Substitutions in a minibinder against MoaE

The target is molybdenum cofactor biosynthesis protein MoaE from Actinomycetes.

Target sequence: MIRTALTERPLDVAAHVAELDDPRSGAVATFVGRVRDHDPGVTGEVVGLDYSAHPDAADVLRTIAEQHATRDDVLGLVVSHRVGTLAVGDVAIVAAVSTAHRAEAFTVCRELVEHVKAELPVWKRELLADGSHVWVGSA

Starting binder sequence: QKPLFSLYREFKKGMKYMSKIQKKLEDNEEFVEIFEEIMETRDDKKFIELSEKLLKFLEKSKNLDSDERKFIHKFGKAVKKYKKEQ

Co-folded model of the target and the binder:
């Protein structure tokens, strides 16, 4: 089972976990990425973040997810990335991976998230308290 | 398309250098306009056109360090390769 989404809607972490309901699943590992109020490369207070995405980003996310979902240990895999304007504390990415045993769940989830952060064609713009913005690389 | 994904991968890898360049050139209106358009465009053809415009602008810049110049040359090669394979 595999599901991916690129969406402007708020992400529901518990719903992602609930989708991984295979009775063979002994473990579900979850990563939740949230917008922070701090970026060491930026002067000033961060009040929000604007994600823009290349038109192919949804297809790229699916392609990345499929590479990890076809690993022998994976029973289910769901990953969503939010786009548009997010406030501090909002969830930007949720990844959840189900496997029989915990070691594989953590390993695949971590590798999936690192792969998404490296190759998903999204760009983030940090919104500052003074109304200005800064384009930054992946956090 | 594999060549286009390679081009975006190179650009994304180089964002740490573009963040430094952005700070160096934050008062240059021509640079800021080009860079904002690249970061906001969702059209592949426009992304390529703006990338070439950016590279031409940065080729003339005197403020880039050696690592920033290496990235600019590598990204420039990726843009040329993508266009040649079209």
């Amino acid at each position: 089972m595999i599901r991916t989404a690129l969406t402007e809607r708020p992400l529901d972490v518990a719903a992602h976990v609930a989708e991984l309901d295979d009775p063979r699943s002994g473990a579900v590992a979850t990563f939740v990425g949230r917008v922070r109020d701090h970026d060491p490369g930026v002067t000033g207070e961060v009040v929000g973040l604007d994600y823009s995405a290349h038109p192919d980003a949804a297809d790229v996310l699916r392609t990345i997810a499929e590479q990890h979902a076809t690993r022998d240990d994976v029973l289910g895999l769901v990953v969503s990335h939010r786009v548009g304007t997010l406030a501090v504390g909002d969830v930007a990415i949720v990844a959840a991976v189900s496997t029989a045993h915990r070691a594989e769940a953590f390993t695949v989830c971590r590798e999936l998230v690192e792969h998404v952060k490296a190759e998903l064609p999204v760009w983030k713009r940090e919104l500052l308290a003074d109304g200005s913005h800064v384009w930054v690389g992946s956090a | 398309q594999k060549p286009l994904f390679s081009l975006y991968r190179e650009f994304k890898k180089g964002m740490k250098y573009m963040s430094k360049i952005q700070k160096k050139l934050e008062d240059n209106e021509e640079f800021v306009e080009i860079f904002e358009e690249i970061m906001e465009t969702r059209d592949d053809k426009k992304f390529i056109e703006l990338s070439e415009k950016l590279l031409k602008f940065l080729e003339k810049s005197k403020n880039l360090d050696s690592d920033e110049r290496k990235f600019i040359h590598k990204f420039g090669k990726a843009v040329k390769k993508y266009k040649k394979e079209q």

Every structure and every effect on binding here is a computational prediction, not a measurement.

Round 1. We change the binder's M to F at position 39, and predicted engagement is reduced relative to the parent, our best design so far. In helix 2, M39 rests against target W123 and W135, while its backbone hydrogen-bonds to target S52. The variant cannot be placed reliably, perhaps because a rigid ring fits these tryptophans less readily than flexible methionine.

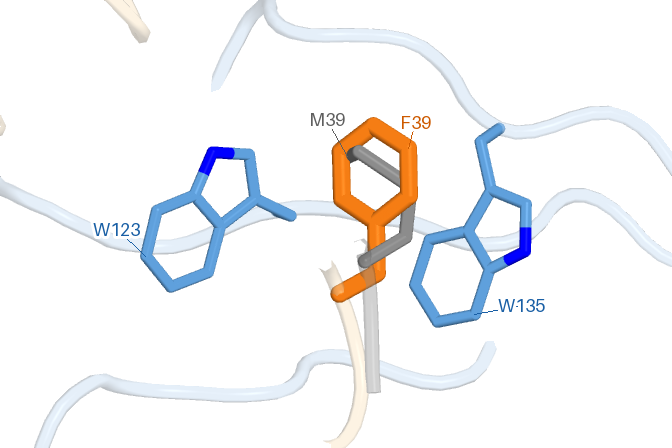
M to F at position 39, with the old side chain gray, the new one orange, and target W123 and W135 blue. Dashes in these pictures mark polar contacts in a single prediction; a bond that most other predictions lack is treated as absent in the text.

Round 2. If the binder takes on F to L at position 5, its engagement is expected to be preserved. Both side chains reach from helix 1 to target V60, so a smaller hydrophobic group seems sufficient in this setting. The parent keeps F5.

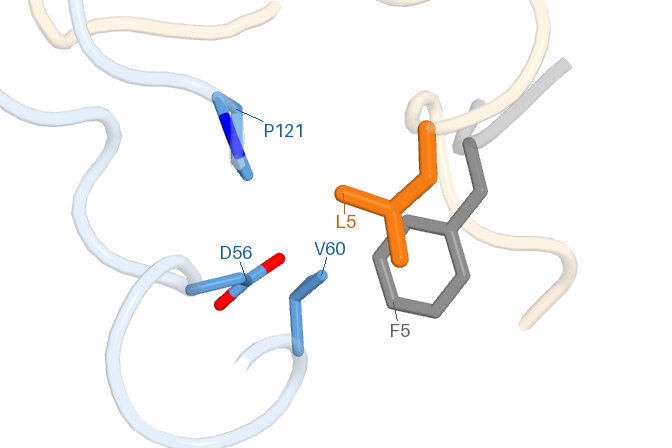
F to L at position 5, with target D56, V60 and P121.

Round 3. The variant with Q to A at position 22 and D to H at position 44 is predicted to bind less strongly. In the parent, Q22 of helix 1 hydrogen-bonds to the backbone of target W135, and D44 of helix 3 bonds to target H54, despite the like charge of target D56 nearby. No dependable complex emerges for the variant. Losing either bond could matter, but we cannot separate the two substitutions.

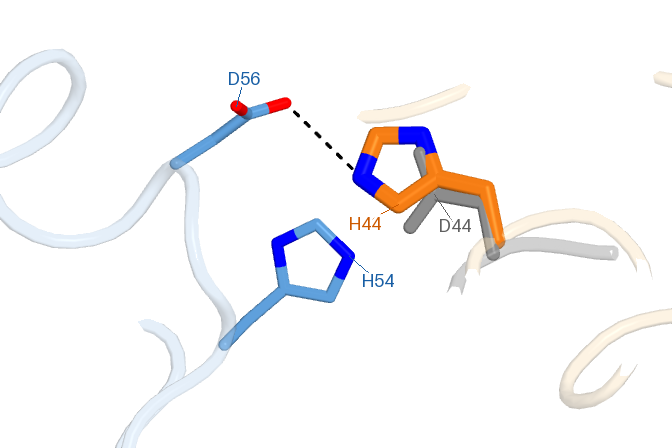
D to H at position 44, with target H54 and D56.

Round 4. As a result of L to F at position 4, predicted affinity increases greatly. This helix 1 residue only grazes the target, at D56 before and H54 afterward. Elsewhere, binder K2 gains a salt bridge to target D56, and binder F5 reaches target H54 and P121. Binder Y8 loses its hold on target H54, and binder D44 no longer sits close to the negative charge of target D56. The ring may therefore act indirectly, by reseating this end of the helix. This variant becomes the parent.

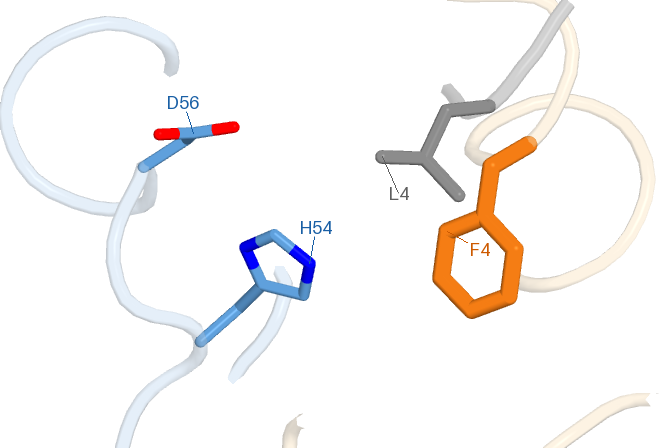
L to F at position 4, with target H54 and D56.

Round 5. With Y to V at position 8 and S to T at position 19, both in helix 1, the design is predicted to be a stronger binder. V8 gives up tyrosine's hydrogen bond to the backbone of target V122 but still lies against target P121 and W123. Where S19 hardly met the target, T19 hydrogen-bonds to the backbone of its W135, and binder Q22 now leans on that tryptophan too. Either substitution could be responsible, and we carry both forward.

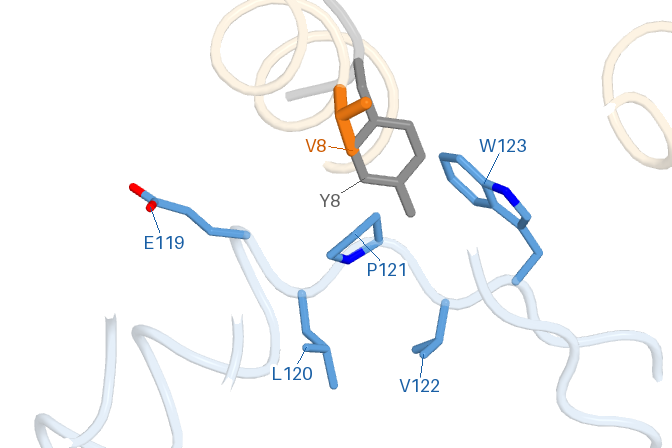
Y to V at position 8, with target P121, V122 and W123.

Round 6. Relative to the parent, F to L at position 5 with E to D at position 36 is predicted to disfavor complex formation. By now F5 touches target H54, D56, V60 and P121, of which leucine retains only V60. In helix 2, D36 keeps the hydrogen bonds to target H133 and W135 but loses the packing against H133. The leucine we tolerated earlier may cost more now that the ring has more to do.

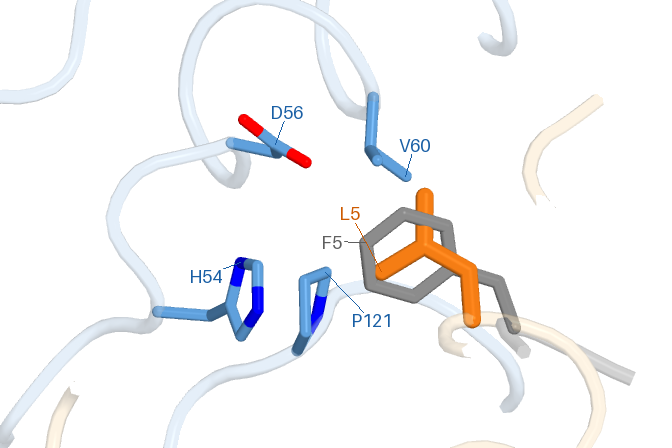
F to L at position 5, with target H54, D56, V60 and P121.

Round 7. We combine R to M at position 9 with E to D at position 36, and modelled engagement is sharply reduced. M9, in helix 1, still touches target E119 but lacks the charge for arginine's salt bridge. D36 retains its hydrogen bonds, while binder F5 and V8 each lose some existing contacts. The missing bridge is a plausible cause, though this pair cannot establish it.

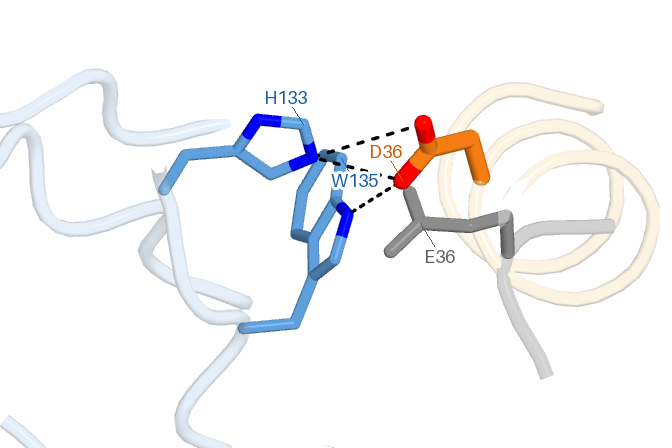
E to D at position 36, with target H133 and W135.

Round 8. If the binder takes on R to M at position 9 and K to L at position 12, engagement is expected to be impaired. K12, in helix 1, hydrogen-bonds to the backbone of target K117 and L120, whereas L12 offers only nonpolar contact with target P121 and W123. The salt bridges to target E119 and D56 also disappear. The new packing apparently does not repay these polar losses.

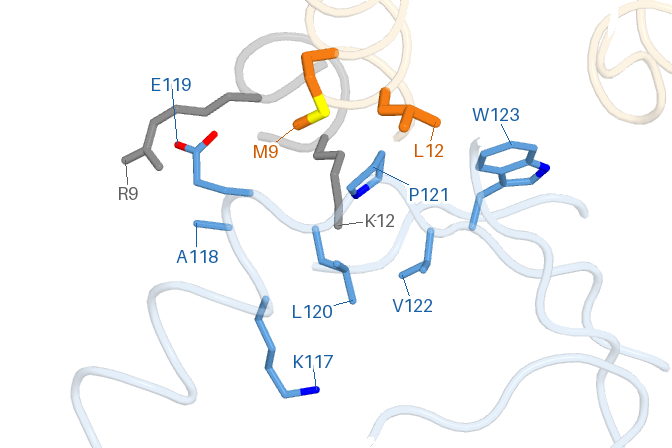
R to M at position 9 and K to L at position 12, with target K117 through W123.

Round 9. The variant with R to F at position 42 and I to A at position 48 is predicted to bind more strongly. From a binder loop, R42 touches target P55, while F42 covers both A53 and P55, small nonpolar residues that suit an aromatic face. Position 48, in helix 3, makes no lasting target contact in either form. The ring is the easier explanation, but we have not isolated it. Both substitutions enter the parent.

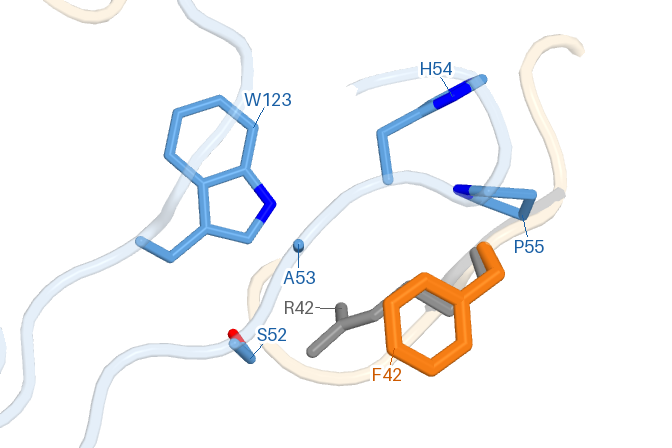
R to F at position 42, with target A53, P55 and W123.

Round 10. When we apply R to M at position 9 and E to D at position 36 to this new parent, computed affinity decreases steeply. Again the salt bridge to target E119 vanishes, and D36 bonds to target H133 and W135 without glutamate's packing. Binder K12 also loses its bond to the backbone of target K117, suggesting a disturbance that spreads along helix 1.

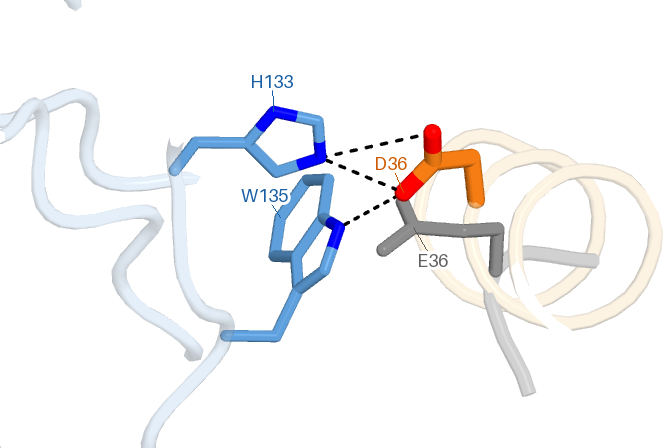
E to D at position 36, with target H133 and W135.

Round 11. With K to L at position 12 and F to R at position 42, the design is expected to be a weaker binder. L12 forfeits the backbone bonds to target K117 and L120, and binder V8 slips away from target P121 and W123. The restored R42 hydrogen-bonds to target S52 and A53 but loses the ring's packing on A53. Those new bonds seem not to offset the losses.

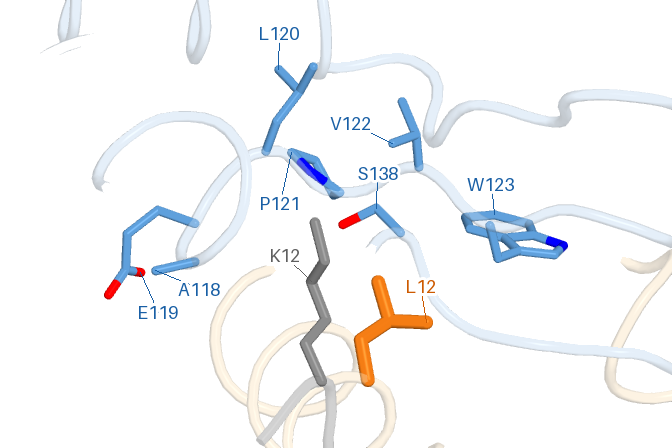
K to L at position 12, with target L120, P121 and W123.

Round 12. Relative to the parent, E to D at position 36 alone seems to leave predicted complex formation unaffected. The shorter acid sheds packing but still hydrogen-bonds to target H133 and W135. This points to the loss of binder R9, alone or in combination, as the source of the steep drop in round 10. We keep E36.

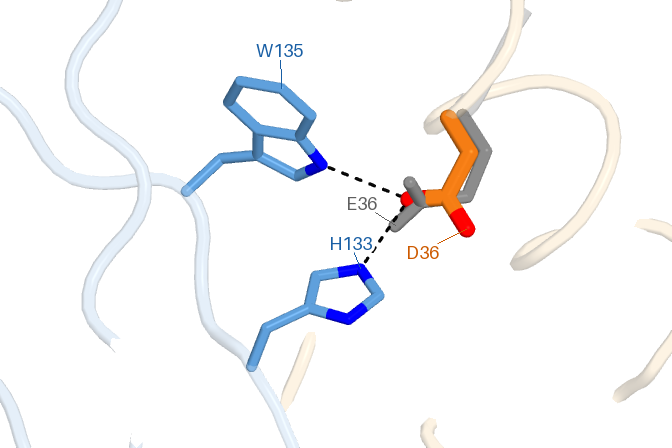
E to D at position 36, with target H133 and W135.

Round 13. We change M to A at position 15, and predicted engagement is greatly reduced. From helix 1, methionine stretches across target W135, V136 and G137, while alanine reaches only G137. Binder T19 also loses its backbone bond to target W135, and binder E36 its packing there. The long side chain appears to support its neighbors as well as fill space.

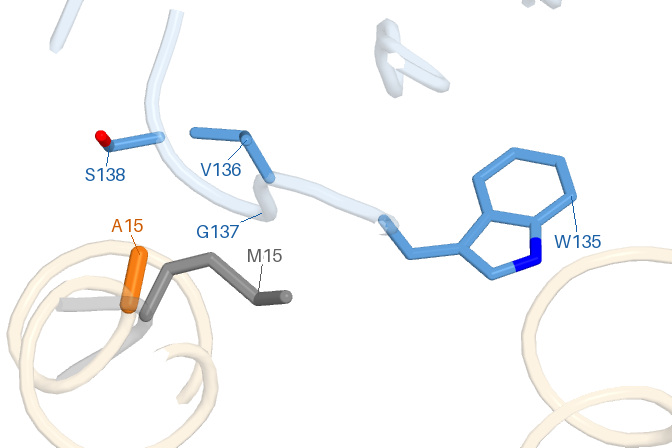
M to A at position 15, with target W135, V136 and G137.

Round 14. If the binder takes on T to W at position 19 and E to G at position 36, engagement is expected to be severely impaired. Both parent residues hydrogen-bond to target W135, and E36 also bonds to target H133. The variant has no trustworthy placement, so we cannot read new contacts. Tryptophan might crowd the site, while glycine removes the acid and could loosen helix 2.

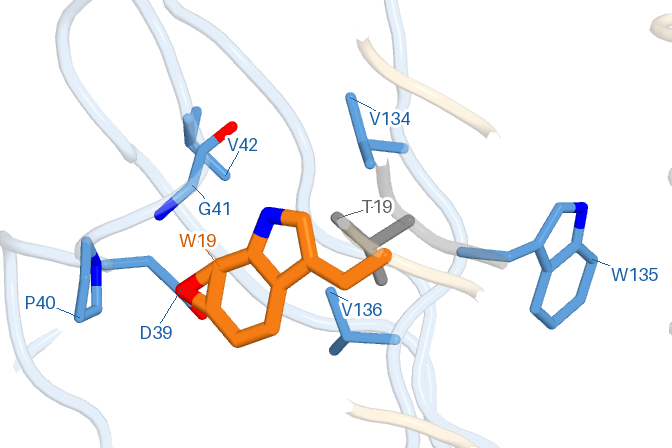
T to W at position 19, with target G41, V134 and W135.

Round 15. The variant with only K to L at position 12 is predicted to bind about as strongly as the parent. Leucine loses the backbone bonds to target K117 and L120, yet stays against target W123 and picks up E119. Those bonds therefore look replaceable, which shifts suspicion in rounds 8 and 11 toward the partner substitutions or the combinations. K12 stays.

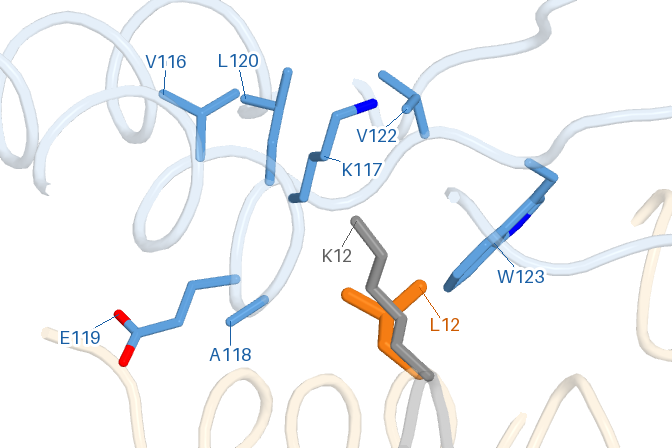
K to L at position 12, with target K117, E119, L120 and W123.

Round 16. After K to H at position 23, predicted affinity holds. This helix 1 lysine merely brushes target T43, whereas histidine hydrogen-bonds to the backbone of target G41 and meets target V134. The contacts do not explain why no benefit follows, and the parent is unchanged.

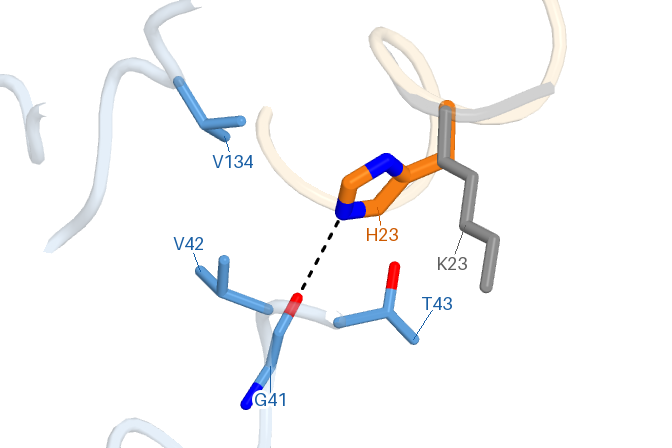
K to H at position 23, with target G41, T43 and V134.

Round 17. With E to L at position 36, the design is predicted to be a much weaker binder. Leucine's side chain cannot hydrogen-bond to target H133 or W135, and it scarcely reaches the latter. Since aspartate keeps both bonds and is tolerated, we infer that the carboxylate matters more here than side-chain length.

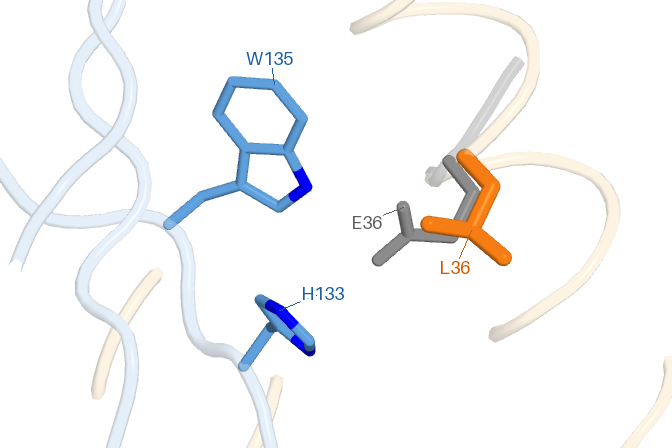
E to L at position 36, with target H133 and W135.

Round 18. Relative to the parent, K to L at position 23 with E to Q at position 40 is expected to leave complex formation about the same. L23 gains contact with target V134. In helix 2, E40 only skims target R125 and W135, and Q40 only W135. Both positions seem peripheral, and neither substitution is kept.

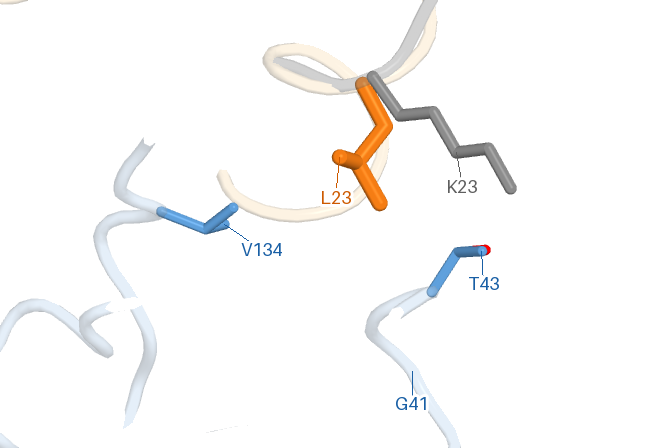
K to L at position 23, with target G41, T43 and V134.

The best design overall comes from round 9, and it is predicted to bind far better than the start, with a confidently modelled interface. It carries L to F at position 4, Y to V at position 8, S to T at position 19, R to F at position 42 and I to A at position 48.

Final binder sequence: QKPFFSLVREFKKGMKYMTKIQKKLEDNEEFVEIFEEIMETFDDKKFAELSEKLLKFLEKSKNLDSDERKFIHKFGKAVKKYKKEQ

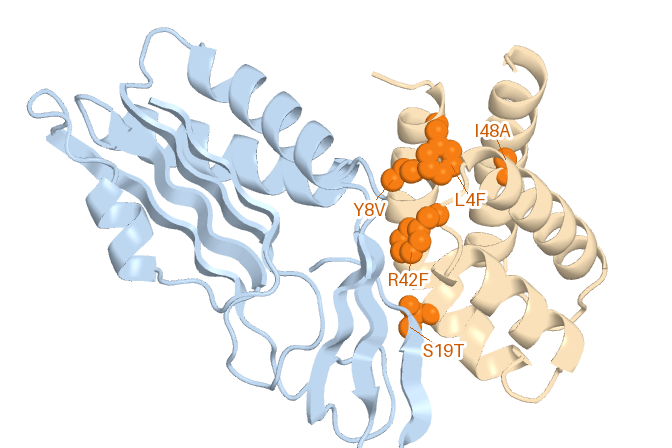
The whole final complex, with the target pale blue, the binder pale orange, and side chains that differ from the start as orange spheres.

So what does MoaE want from a binder? Around target A53, H54, P55 and V60, the predictions favor aromatic rings, supplied by binder F4, F5 and F42. Over target P121, W123 and W135 through G137, they favor a hydrophobic surface, built from binder V8, F11 and F35 and the long, flexible methionines at 15 and 39. They also favor particular polar partners: a positive charge at binder position 9 for target E119, and an acid at position 36 for target H133 and W135. The preferred design adds hydrogen bonds from its T19 and Q22 to the backbone of target W135, and from its D44 to target H54, although none of these is tested alone.

The predictions argue against shrinking binder M15 to alanine, putting a phenyl ring at 39, making 36 nonpolar and, on evidence from paired substitutions, neutralizing R9. A bulky residue at 19 is also suspect. Binder positions 12, 23 and 40 leave more freedom, and position 23 reminds us that an added contact need not bring stronger predicted binding.